# A nanobody against UPF0251 protein SANA_04950

The target was UPF0251 protein SANA_04950 from Bacillota, possibly a single domain of it. Its site combined helical surfaces with loops and the C-terminal tail. All complexes were modeled, and every binding outcome is a prediction drawn from those models.

Target sequence: MPRPRKHRRIGQGPRFGAFGPDGHPDVENVILQLEEMESLRLMDLEHLDQQACAERMGISRTTFQRIYKIARQKVAESIIEGKRLLIEEACSCPQCQEKRNKSTRL

Starting nanobody: QVKLEESGGGLVQAGGSLRLSCAASGRTKEISSMGWFRQTPGKERELVAAIYFFGDITHYADSVKGRFTISRDNAKSTVYLQMNSLKPEDTAVYYCAARLFFSPDLYWGPGTQVTVSS

Here is the predicted structure of the unmutated complex.
Amino acid sequence: MPRPRKHRRIGQGPRFGAFGPDGHPDVENVILQLEEMESLRLMDLEHLDQQACAERMGISRTTFQRIYKIARQKVAESIIEGKRLLIEEACSCPQCQEKRNKSTRL
Amino acid sequence: QVKLEESGGGLVQAGGSLRLSCAASGRTKEISSMGWFRQTPGKERELVAAIYFFGDITHYADSVKGRFTISRDNAKSTVYLQMNSLKPEDTAVYYCAARLFFSPDLYWGPGTQVTVSS
């Protein structure tokens, strides 16, 4: 079943939480963190240079470069290996990623 | 490295409010999240509230939801905990903590005492 249409979000939030091959619900997942998605948006849709992207995100250029590299690798992995790209909207910290296994850490 | 300094603790009557501040210095552009933990004697530190810097996504312990609000001032590398409707069981030492991108380690402040009297 296709998802109901949603209003386009301006800025940071994704329109959809998952992208994957049609008719293949059991494929492996690749988790894209919110900062990884934002790095792609700033670089590849808004066409800012890396320094400007880092400033926009409030992080160092070195941290931005690593986030962006990982983001591109995850997108490539999803497309090339036929995996579902899931966008982690709620939280990108290790604690939130371990929530199903009970975590009391930041 | 990263240095954290809490302020705003003190003594308050039940039902009152306090606002804690945590100022970060050093490597602040590498911080991915900050939060508040609290500890009473003889117990482990428990997470109270967290803010994840990208998207300003917040998380709260069930015991404080609806009463506490975490926020930050991006320009000053400062995180706040607004504590409303305080109860005696909120009495604890409150610690600010920060986590850097790509690191499992936490940096800790020295802590600030919050005492809620009945």

Residues are numbered sequentially along each chain, without an antibody scheme, and belong to the binder unless marked as the target's.

In the starting model, F54 in CDR2 lay against target L34, E35, E38 and M57. In CDR3, F101 touched target E35, I59, T63 and I67, while F102 touched target R66, I67 and I70. S33, F37, R99 and L106 surrounded the target's last residue, also L106. Each design was compared with the baseline, the best design up to that point.

## CDR2 and the target helices

F54R with R99L sent computed binding sharply down. No reliable pose emerged. The pair removed an aromatic ring from the patch around target L34 and M57, along with R99's hydrogen bond to the backbone of target L106, and either loss could have mattered.

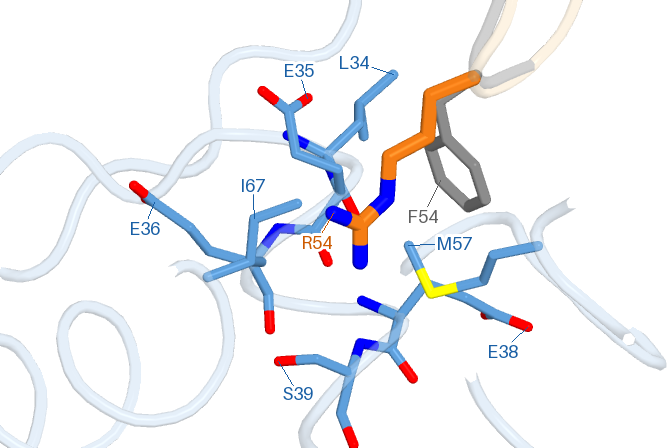
F54R on the earlier pose near target L34, E35, E38 and M57, with the old side chain gray, the new one orange and target residues blue. Only one of the repeated predictions is pictured each time, with dashes for its possible hydrogen bonds; the text goes by what most predictions agree on, which may be fewer bonds.

G55I with F102L was superior by the score and became the baseline. Glycine had made no steady contact, whereas I55 packed against target G11 and E38, plausibly adding buried surface. L102 kept target R66 and I67 but let go of I70. The pose shifted: Y52 reached target L34, R99 formed a salt bridge with target E35, and K29 in CDR1 left target I59 and S60.

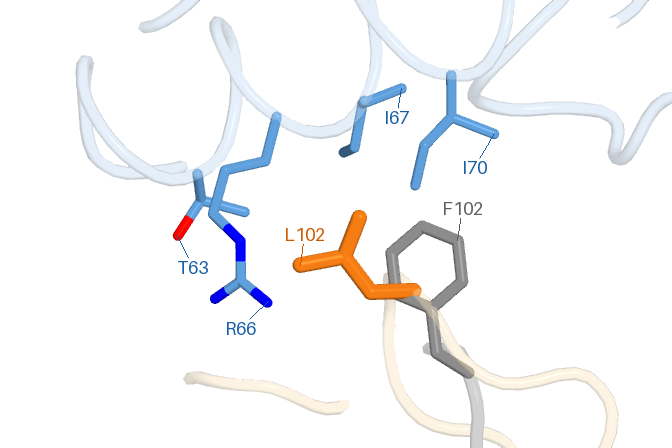
F102L beside target T63, R66, I67 and I70.

G35D with I55K gave a much poorer predicted binder, with no dependable pose. G35 in CDR1 had only grazed target L106, and aspartate brought bulk and charge to a probably tight spot. Lysine might have paired with target E38, but it replaced the branched side chain that had packed there.

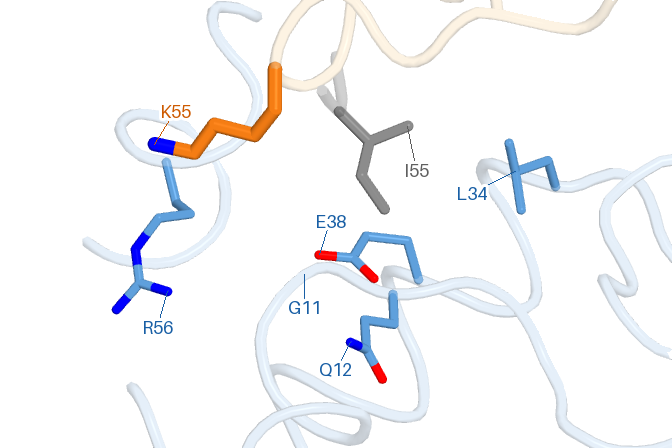
I55K overlaid on the earlier pose, near target G11, L34 and E38.

S32N with F54D had a strongly negative predicted effect, and the complex could not be modeled with confidence. S32 had merely brushed target E35. The likelier cause was D54, which traded the ring for a negative charge near target E35 and E38.

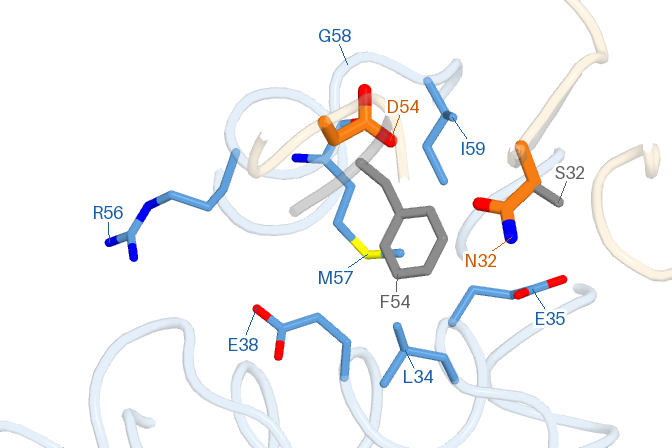
F54D and S32N overlaid on the earlier pose, near target L34, E35, E38 and M57.

## The CDR3 loop

F101T with L102Y was far inferior by the score. The pose was uncertain, so only the old contacts offered clues. Threonine was probably too short to span target E35, I59 and I67 as F101 had, and tyrosine put a larger, more polar group where leucine had met target R66 and I67.

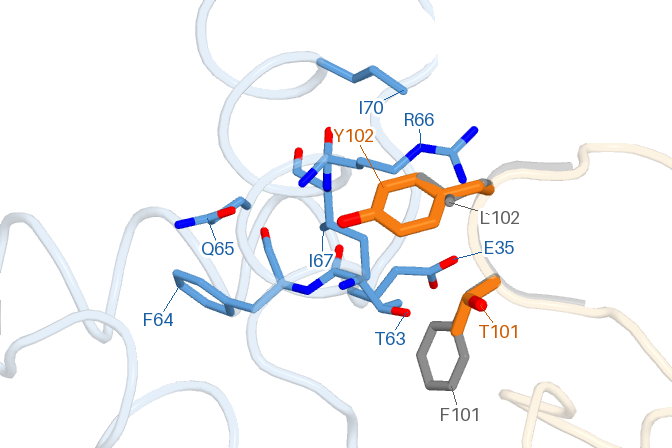
L102Y and F101T overlaid on the earlier pose, near target E35, R66, I67 and I70.

F101Y with L102M was expected to hurt badly. Although both changes were conservative, no convincing pose remained. The added hydroxyl may have fitted poorly beside target I59 and I67, or flexible methionine may have packed less well than leucine.

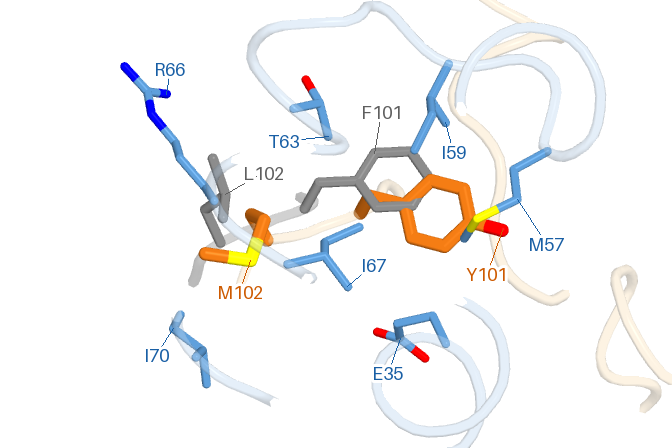
F101Y and L102M with target E35, I59, R66 and I67.

With M34R, A98Y and L106Y, computed binding went down. R34 and Y98 made no steady contact where their predecessors had skimmed target L106. Y106 exchanged packing on that leucine for a backbone hydrogen bond to target S103. In the shifted pose, I57 gained target G13, but F37 lost target T104 and H59 lost target R100, suggesting a looser hold on the tail.

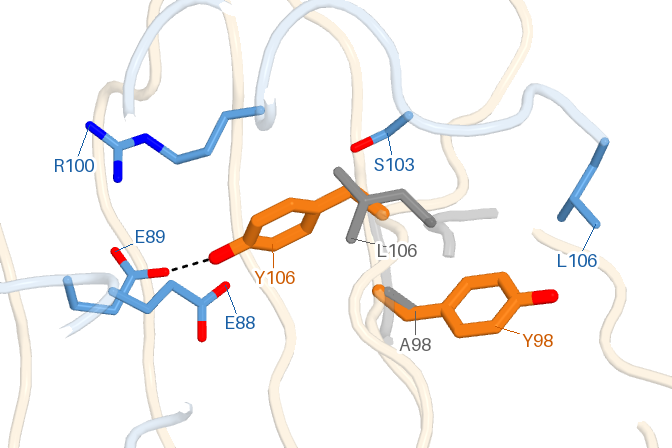
L106Y and A98Y near target R100, S103 and L106, with the old binder laid onto the new pose.

## The CDR2 flanks and their neighbors

Y52G, I57V and L100I together were predicted to hurt greatly, leaving no credible pose. Glycine erased Y52's packing on target L34, perhaps the main cost. I57 had only lightly touched target G11, Q12, G13 and L34, and L100 had had no steady partner.

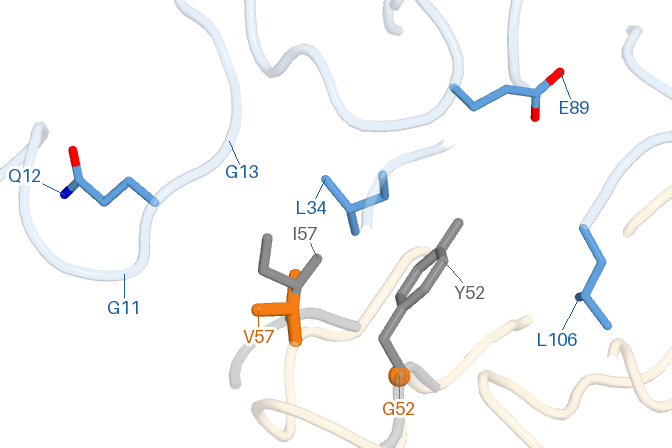
I57V and Y52G overlaid on the earlier pose, near target G11, Q12, G13 and L34.

For G35K with I55L, the predicted effect was strongly negative. The nanobody adopted a different pose, in which K35 formed salt bridges with target E88 and E89, while L55 had none of isoleucine's packing on target G11 and E38. The new charge pairs apparently could not make up for the original fit.

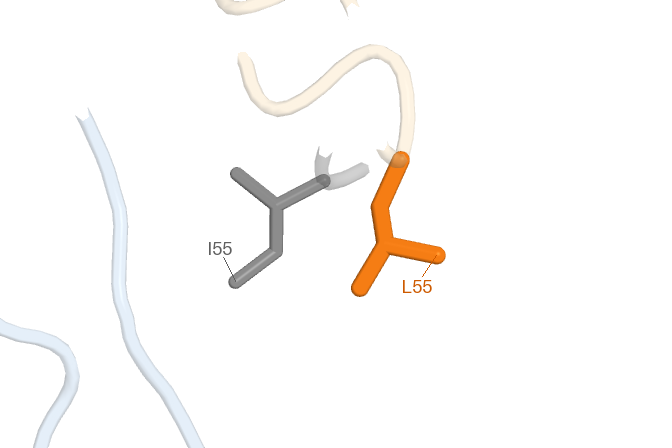
I55L with the old binder laid onto the new pose, where no target residue is close enough to be drawn.

Y52W with H59K made a better predicted binder, and both mutations were carried forward. The larger W52 ring kept target L34 and added E89 and A90. H59 had hydrogen-bonded to target R100; K59 instead bonded to target S92 and the backbones of target Q12 and A90, which seemingly outweighed its closeness to the like-charged R100. The framework also joined in, with L47 on target R100, and Y60 and D62 at target Q97.

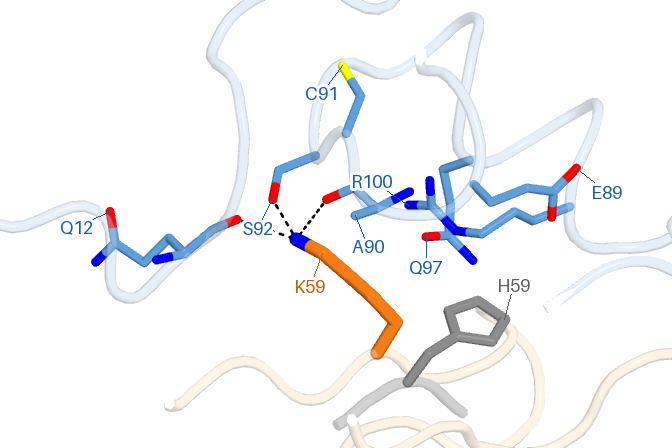
H59K among target Q12, A90, S92 and R100.

S33G with R99Y was inferior by the score. G33 lost a faint contact with target L106. R99 had linked target Q33, E35 and the L106 backbone through hydrogen bonds and a salt bridge, whereas uncharged Y99 only rested on target A90. The pose moved and F37 lost target T104 and L106, losses that a new salt bridge from K59 to target E89 apparently did not offset.

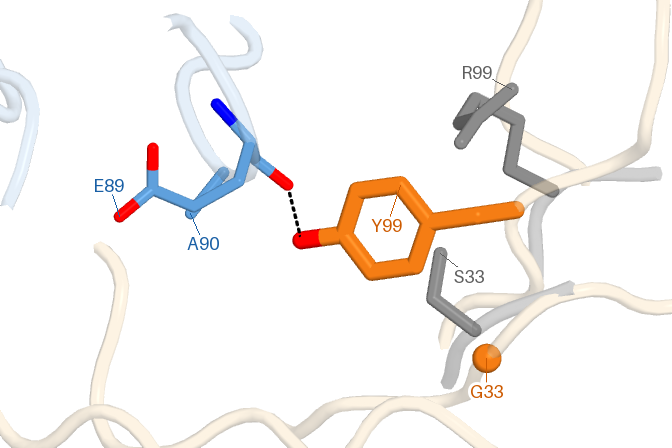
R99Y and S33G near target E89 and A90, with the old binder laid onto the new pose.

Computed binding went up with S32A, I57F and P104T, which formed the next baseline. F57 lay on target G13, P14 and L34, where isoleucine had touched G11, Q12, G13 and L34; a flat ring plausibly suited the glycine and proline surface. Positions 32 and 104 stayed marginal, near target E35 and Q33 respectively. K59 gained a salt bridge with target E88, D62 a hydrogen bond to target Q97, and L47 a backbone bond with target N101, while W52 left target E89 and A90.

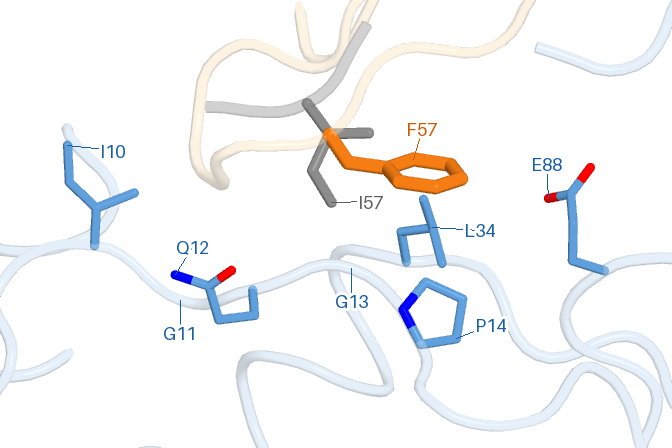
I57F beside target G13, P14 and L34.

G35E with F57E was a far poorer predicted binder and yielded no trustworthy pose. Glutamate replaced the ring on the nonpolar surface of target G13, P14 and L34, with acidic target E88 nearby. E35 may also have crowded the space that the binder's glycine had left beside target L106.

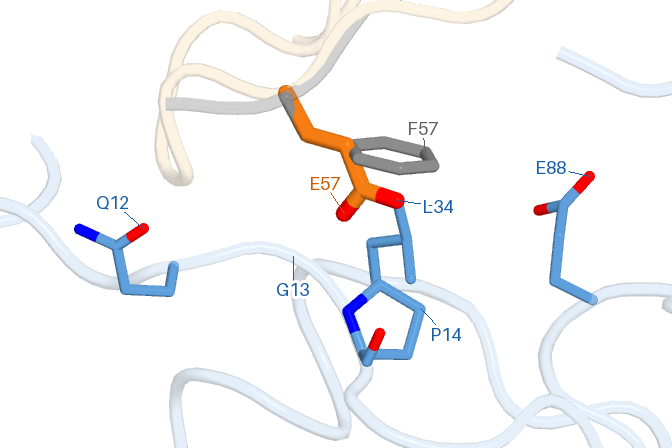
F57E overlaid on the earlier pose, near target G13, P14, L34 and E88.

## The helical patch under position 101

W52Y with F101N lowered computed binding steeply. Y52 retained target L34 and L106 and added a hydrogen bond to target E89. Small, polar N101 touched target T63 and I67 but lost E35 and I59, which seemed the greater cost. The bonds from L47, K59 and D62 to target N101, E88 and Q97 also disappeared.

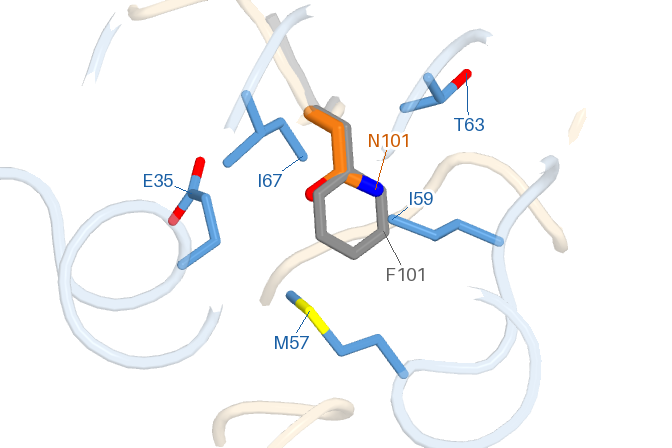
F101N among target E35, I59, T63 and I67.

F101L with T104P was expected to hurt severely. Position 104 stayed at the fringe of target Q33, while L101 kept only target E35, losing I59 and I67. F54 moved toward target I59 and off L34, E35 and E38, hinting that the ring at 101 had helped position CDR2.

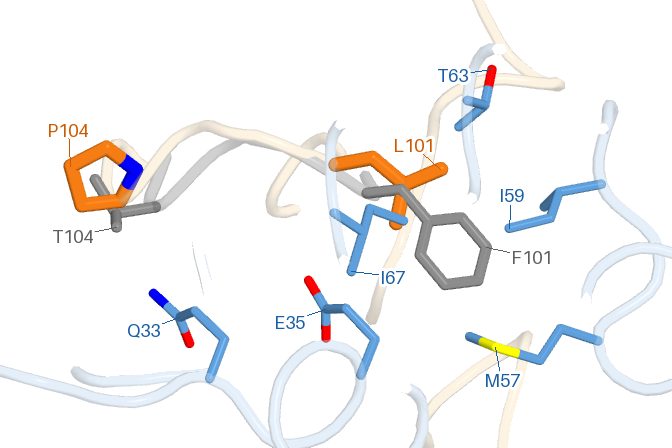
F101L and T104P near target Q33, E35, I59 and I67.

F57I with F101M scored as markedly inferior. I57 kept target G13 and L34 but lost P14, and M101 kept target I59 and I67 but lost E35. I55 also left target G11 and L34, and L47 lost its bond with target N101. Both replacements were hydrophobic, so shape probably mattered as well.

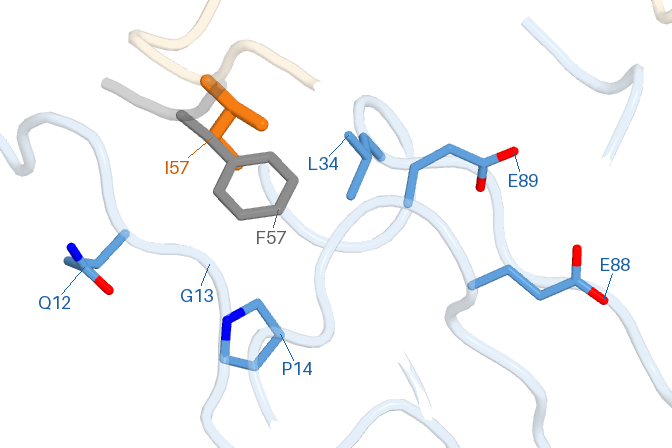
F57I near target G13, P14 and L34.

## What the target wants

The best design carried S32A, Y52W, G55I, I57F, H59K, F102L and P104T. It was a far better predicted binder than the start, with a confidently modeled interface.

Final sequence: QVKLEESGGGLVQAGGSLRLSCAASGRTKEIASMGWFRQTPGKERELVAAIWFFIDFTKYADSVKGRFTISRDNAKSTVYLQMNSLKPEDTAVYYCAARLFLSTDLYWGPGTQVTVSS

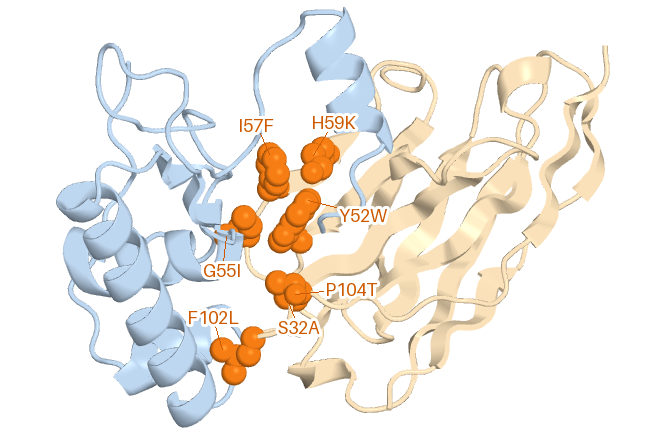
The final complex, with the target pale blue, the binder pale orange and side chains that differ from the start as orange spheres.

Mutations always came in groups, so individual roles remained inferences. The predictions favored a hydrophobic CDR2 cluster around target L34: W52, F54 extending to target M57, branched I55 by target G11 and E38, and F57 on target G13 and P14. In CDR3 they favored phenylalanine at 101 across target E35, I59 and I67, with leucine at 102 on target R66 and I67. Every design that replaced F101 fared far worse, even with tyrosine, leucine or methionine.

The favored polar contacts were R99 with target E35 and the tail's backbone, K59 with target E88, and D62 with target Q97 and R100. F37 and L106 supplied nonpolar packing on the tail. The predictions argued against charges at 54, 55 or 57, against replacing G35 with a charged residue, and against giving up R99 or the phenylalanine at 101.